The starting design was an 80-residue minibinder with two helices. Its first helix laid a row of mostly hydrophobic side chains against a largely helical face of the target, a DUF2513 domain-containing protein from Neisseria, while the second added scattered contacts.

Target sequence: MKRGWDLIREILTALEEADGTDVRLMAKDFPDWPSESVSYHLWLLIQSGLIVGRCNHDMPRKGFQCYGVCMTWTGQEFLAAVRSDTAWKKIKTLLKNKAVDLSYESIKSAALEALKSSF

Starting binder: GEEEEAGGGLSGMSKEEALERAEAIFILLMMSLILEMAEIFDEMKDSDDKEEMRKRLDKAKEKFEFQVKLLKKAVLKALQ

Here is the predicted structure of the unmutated complex.
């Protein structure tokens, strides 16, 4: 899962750089990662509302392919927040006891607790 | 745990600290959403009920959008 977050950041950064060029980014555009992993993460980003894109099937399966067109506003906000190592390290430091572990339960629990106790 | 003073979150910190903490919360909310989408897929990848999967994915996104609205409101109040 840690490598998945790096891939997500790479996809969002590439879409930002391709903005306004009509380029559609696909698994071939990320040769350092397995093709099926890229397609799965593109699908996740589409379902989560961070990017606009299309997939050849409703859900991941053998032969699954997706392309990304652009980021949504939410995707841009997310990328701006995690773009630098400084921001990411600050996040871990500020929430060290809550978000050190990148597991779903750790992140879900830390997010909920932080939202309840803030503001 | 329970003995830890909540401290009202952001009320006792600088505006800069409040914004940094809000960014951290936003990132955690977004990561939580992405992981929830992954979990929904893993739980339902063998199911024939595509309508139920779409409903769960939509519900997860709606919850996230509501949480982000709450966070934005809290940030605006902290900056006044």
């Amino acid at each position: 899962m840690k490598r998945g977050w790096d891939l997500i950041r790479e996809i969002l950064t590439a879409l930002e750089e391709a903005d306004g060029t009509d380029v559609r980014l696909m698994a071939k555009d990320f040769p350092d990662w397995p093709s099926e992993s890229v397609s799965y993460h593109l699908w996740l980003l589409i379902q989560s509302g961070l990017i606009v894109g299309r997939c050849n099937h409703d859900m991941p399966r053998k032969g699954f392919q997706c392309y990304g067109v652009c980021m949504t506003w939410t995707g841009q906000e997310f990328l701006a927040a995690v773009r630098s190592d400084t921001a990411w390290k600050k996040i871990k430091t500020l929430l060290k006891n809550k978000a050190v572990d990148l597991s779903y339960e750790s992140i879900k629990s830390a997010a909920l607790e932080a939202l309840k106790s803030s503001f | 745990g329970e003995e830890e003073e909540a401290g009202g979150g952001l009320s006792g910190m600088s505006k800069e600290e409040a914004l940094e903490r809000a960014e951290a919360i936003f990132i955690l909310l977004m990561m939580s959403l992405i992981l929830e989408m992954a979990e929904i897929f893993d739980e339902m990848k063998d199911s024939d009920d595509k309508e139920e999967m779409r409903k769960r994915l939509d519900k997860a996104k709606e919850k996230f959008e509501f949480q982000v609205k709450l966070l934005k409101k809290a940030v605006l109040k902290a900056l006044q």

All structures and binding outcomes here were predicted by computer, and none was measured in an experiment. Each trial mutated the parent, the best design so far. Mutated positions always belong to the binder, and the residues they touch belong to the target.

## Trial 1: Positions 67, 74 and 75

The mutations were Q to F at position 67, A to W at 74 and V to W at 75. Q67 had touched target L115, A74 had touched F119, and V75 had no steady partner. The variant ranked far lower and could not be docked reliably. Three large rings may have overcrowded this part of the second helix.

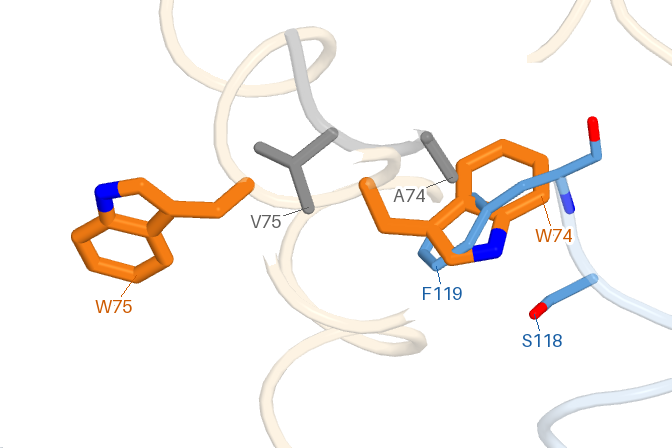
Tryptophans at 74 and 75, overlaid on the parent's pose near S118 and F119, with old side chains gray, new ones orange and target residues blue. Throughout, dashed lines are the polar contacts of just the one model drawn; only those that persist from model to model count as bonds in the text.

## Trial 2: Positions 23, 38 and 71

E to R at position 23 came with A to D at 38 and L to E at 71. A38 had rested on target L44, while the others only grazed the target. Computed binding went down sharply, leaving no dependable pose. A charge beside hydrophobic L44 was a plausible cause.

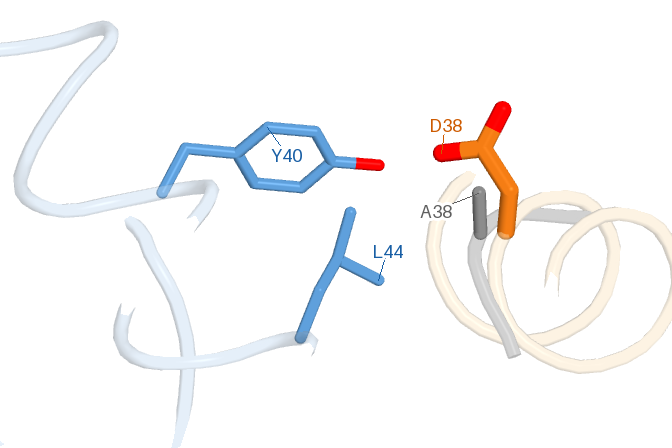
A to D at 38, overlaid on the parent's pose near target Y40 and L44.

## Trial 3: Positions 22, 34 and 36

This trial combined A to L at position 22, I to E at 34 and E to V at 36. A22 had no steady contact, I34 lay against target W5 and I8, and E36 met Y104. The result was a far poorer predicted binder of uncertain placement. Burying glutamate at 34 would strip water from its charge, probably at considerable cost.

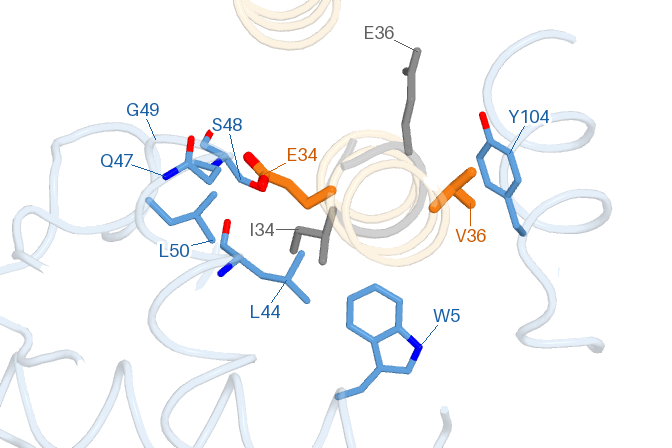
I to E at 34 and E to V at 36, overlaid on the parent's pose near target W5, L44 and Y104.

## Trial 4: Positions 26, 67 and 71

Next came F to I at position 26, Q to R at 67 and L to M at 71. F26 had covered target E77 and F78, Q67 met L115, and L71 brushed L115 and F119. The predicted effect was strongly negative. R67 reached L112 as well as L115, and M71 stayed peripheral, but I26 held no steady contact. Losing the ring against F78 may have outweighed the gains.

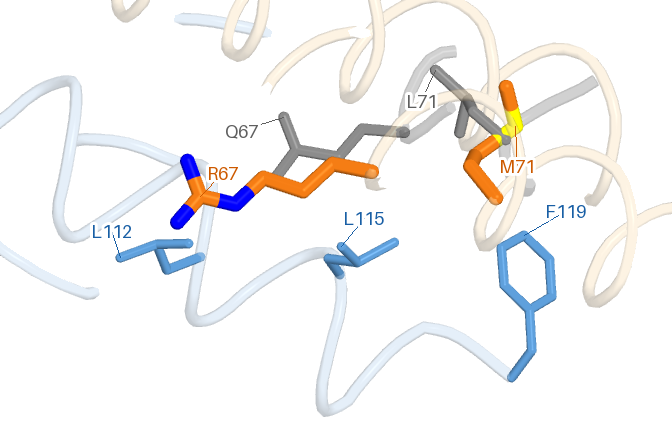
Q to R at 67 and L to M at 71, beside target L112, L115 and F119.

## Trial 5: Positions 31, 34 and 75

M to F at position 31 joined I to Q at 34 and V to F at the noncontacting position 75. M31 had nestled among target W5, F78, W88 and I107, and I34 against W5 and I8. The variant ranked far lower, with no trustworthy pose. This hydrophobic patch may suit neither a rigid ring at 31 nor a polar amide at 34.

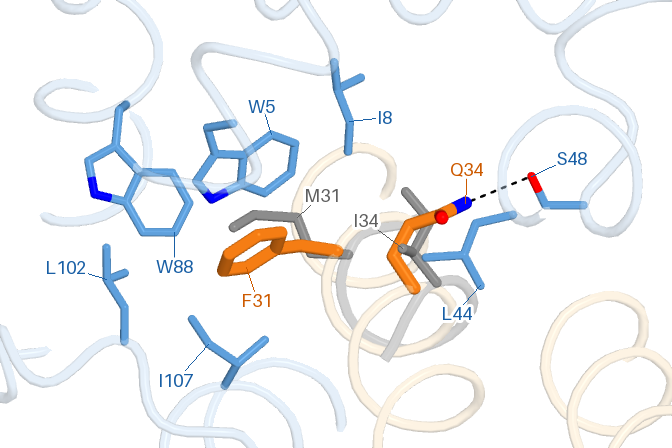
M to F at 31 and I to Q at 34, near target W5, I8 and W88.

## Trial 6: Positions 28, 31 and 57

The mutations were L to I at position 28, M to K at 31 and L to H at 57. L28 had touched target L95, A110 and A111, M31 sat in the aromatic cluster, and L57 skimmed W43 and Q47. The design was expected to be a much weaker binder, and its placement was unresolved. Lysine's charge among the aromatics was a likely liability.

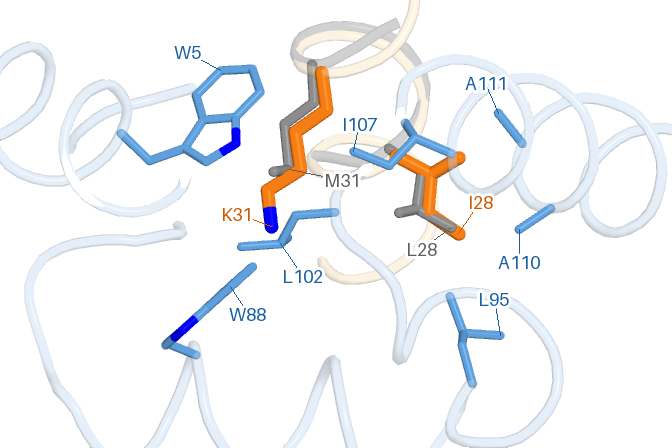
L to I at 28 and M to K at 31, overlaid on the parent's pose near target W5, W88 and L95.

## Trial 7: Positions 27, 35 and 61

I to G at position 27 accompanied L to D at 35 and K to R at 61. I27 had contacted target A81, V82 and I91; L35 met M1, W5, Y104 and I107; K61 grazed Q47 and G49. Computed binding was about unchanged, and the parent stayed. In a shifted pose, D35 formed a salt bridge with R3 and R61 hydrogen-bonded to Q47's backbone, perhaps offsetting the packing lost at 27 and elsewhere.

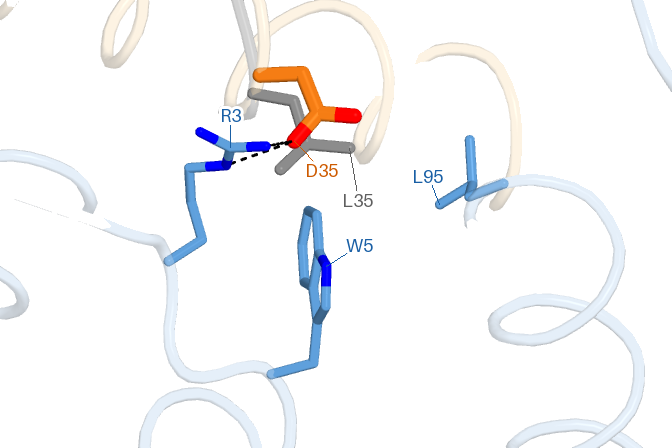
L to D at 35 near target R3 and W5, with the parent overlaid on the new pose.

## Trial 8: Positions 8, 38 and 61

This variant carried G to L at position 8, A to F at 38 and K to S at 61. Only A38, against target L44, had made more than a glancing contact. The predicted effect was large and negative, and no reliable pose emerged. Phenylalanine may have been too bulky at 38.

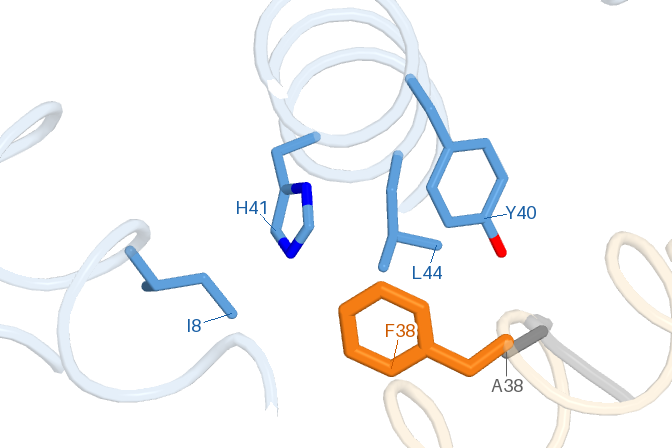
A to F at 38, near target I8, Y40, H41 and L44.

## Trial 9: Positions 29, 35 and 38

L to A at position 29 came with L to W at 35 and A to F at 38. L29 had brushed target A111 and L115, L35 lay in the patch around W5, and A38 met L44. The variant ranked far lower. A29 remained marginal, W35 lost I107, and F38 touched Y40, H41 and L44. These contacts did not clearly explain the drop, though the added bulk may have hindered close seating.

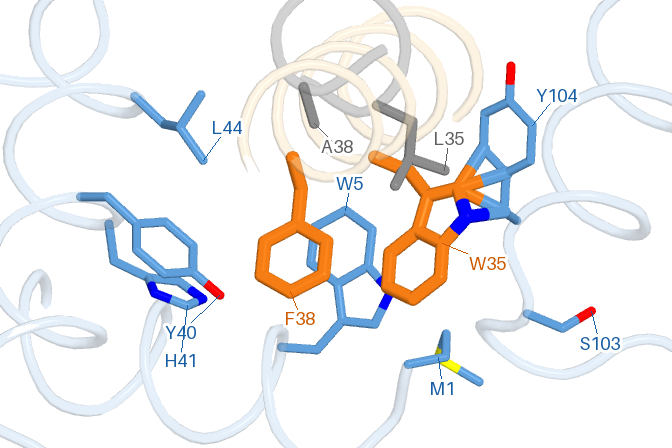
L to W at 35 and A to F at 38, near target W5, Y40, L44 and Y104.

## Trial 10: Positions 26, 35 and 50

The mutations were F to Y at position 26, L to D at 35 and K to R at 50. F26 had lain on target E77 and F78, L35 by W5, and K50 had paired with D58. Computed binding went down. The pose shifted and D35 paired with R3, but Y26 traded its partners for T74. R50 kept D58 while approaching the target's positive R61, so repulsion or the lost F78 contact could have been responsible.

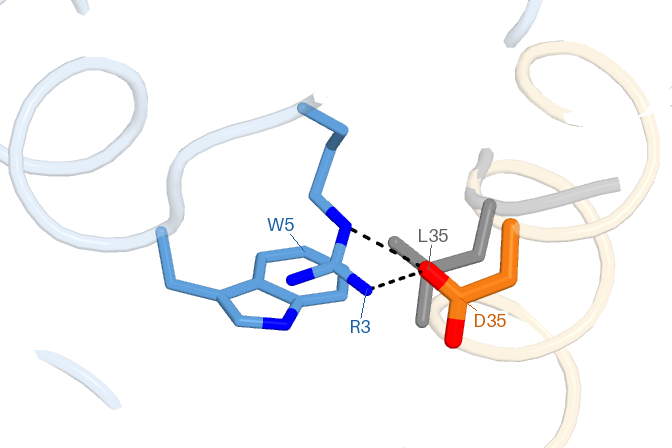
L to D at 35 beside target R3 and W5, with the parent overlaid on the new pose.

## Trial 11: Positions 25, 28 and 39

I to F at position 25 joined L to W at 28 and E to D at 39. I25 had touched target A114, L28 met L95, A110 and A111, and E39 met Y104. This was a far poorer predicted binder, without a dependable pose. The alanine-lined target helix may have sat too close to admit large rings.

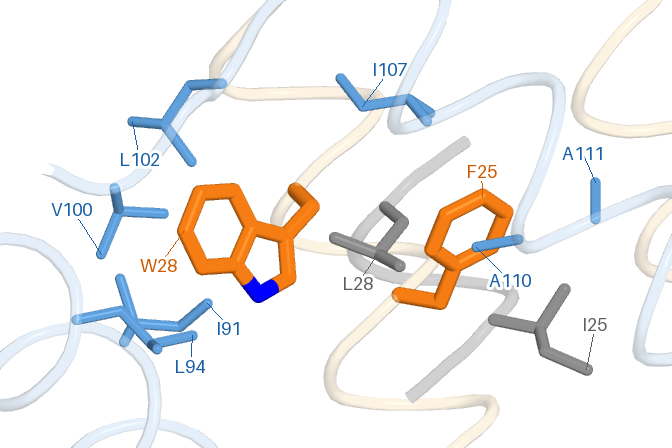
I to F at 25 and L to W at 28, near target L94, A110 and A111.

## Trial 12: Positions 10, 61 and 72

Next were L to M at position 10, K to Y at 61 and K to E at 72. L10 had grazed target S118, K61 grazed Q47 and G49, and K72 had no steady partner. The variant ranked far lower and could not be placed with confidence. Such sparse contacts offered no explanation.

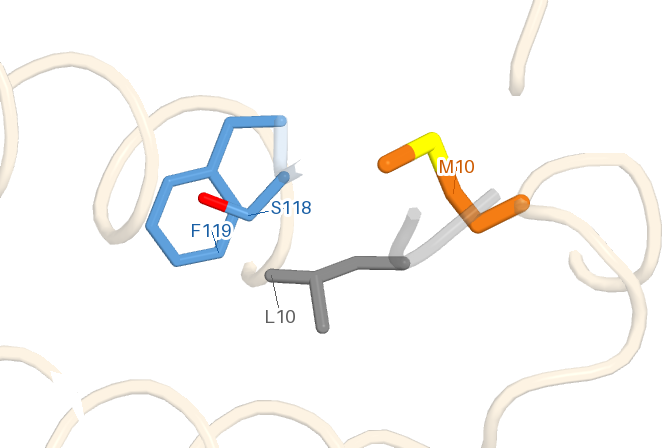
L to M at 10, overlaid on the parent's pose near target S118 and F119.

## Trial 13: Positions 20, 74 and 75

E to D at position 20 accompanied A to F at 74 and V to F at 75. E20 had formed a salt bridge with target K90, A74 touched F119, and V75 lacked a partner. The design ranked about the same and was not kept. D20 preserved the bridge, F74 added S118, and F75 stayed unengaged, suggesting tolerated changes with little to offer.

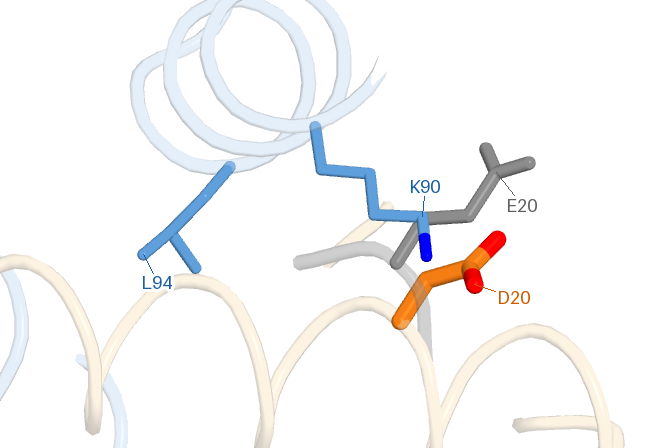
E to D at 20, near target K90 and L94.

## Trial 14: Positions 24, 38 and 53

The mutations were A to F at position 24, A to G at 38 and M to F at 53. A24 had scarcely reached target I91 and L94, A38 met L44, and M53 met M59. The variant was expected to be a stronger binder and became the parent, carrying all three forward. F24 packed against K90, I91 and L94, F53 spanned W43, M59 and P60, and G38 only skimmed Y40 and L44. The rings probably filled underused space, though no mutation was tested alone.

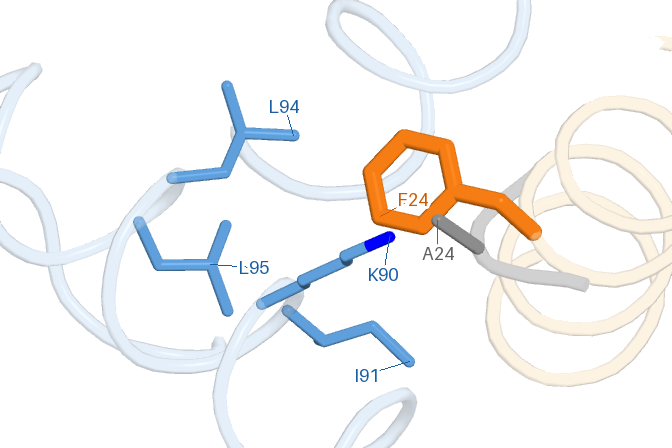
A to F at 24, beside target K90, I91, L94 and L95.

## Trial 15: Positions 27, 35 and 41

I to A at position 27 joined L to D at 35 and F to H at 41. In the new parent, I27 touched target A81 and I91; L35 met W5, Y104 and I107; F41 met Y40, W43, P60 and F64. Computed binding went up, and this variant became the parent. As the pose shifted, A27 settled on F78, D35 paired with R3, and H41 kept most of the ring packing while hydrogen-bonding to P60's backbone. Binder D42 also bonded to target M1's backbone. Together, these polar links may have more than repaid the packing lost at 25 and 28.

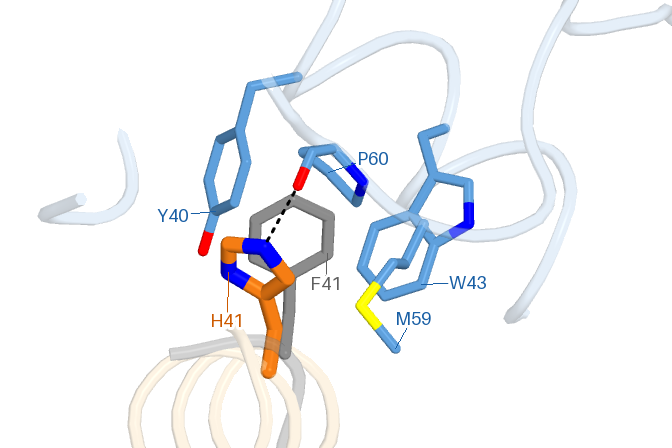
F to H at 41 near target Y40, W43 and P60, with the parent overlaid on the new pose.

## Trial 16: Positions 28, 35 and 53

L to M at position 28 came with D to Y at 35 and F to L at 53. L28 had made only light contacts, D35 paired with target R3, and F53 lay on W43 and M59. The variant ranked lower. In an altered pose, M28 touched I91, Y35 met M1 and W5 without the salt bridge, and L53 traded W43 for D58. Binder H41 also lost its hydrogen bond, so several losses probably contributed.

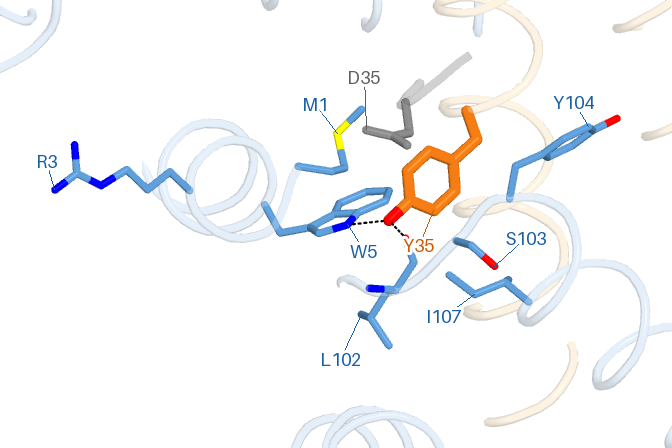
D to Y at 35, near target M1, R3 and W5.

## What the target wants

The best design came from trial 15 and ranked far higher than the start, with a confidently predicted interface. It carried F24, A27, D35, G38, H41 and F53.

Final binder: GEEEEAGGGLSGMSKEEALERAEFIFALLMMSLIDEMGEIHDEMKDSDDKEEFRKRLDKAKEKFEFQVKLLKKAVLKALQ

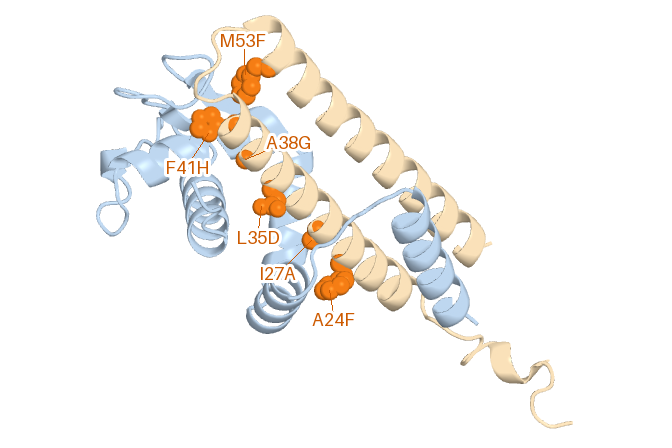
The final complex, with the target pale blue, the binder pale orange and mutated side chains as orange spheres.

The predictions favored a hydrophobic core on the binder's first helix: F26 and M30 against target F78, flexible M31 among W5, F78 and W88, and I34 against W5 and L44. Aromatic rings flanked this core, with F24 on target I91 and L94 and F53 on W43 and M59. Small residues suited 27 and 38 in this combination.

Around the core, the predictions favored matched polar partners: acidic D35, E39 and D42 for target R3, basic K50 for D58, and hydrogen bonds from H41, K61 and Q67 to the target's backbone.

They disfavored designs with charge at 31, polar residues at 34, bulk or charge at 38, large rings at 28 or 35, or replacements for F26. Because mutations always came in threes, each of these preferences remains an inference.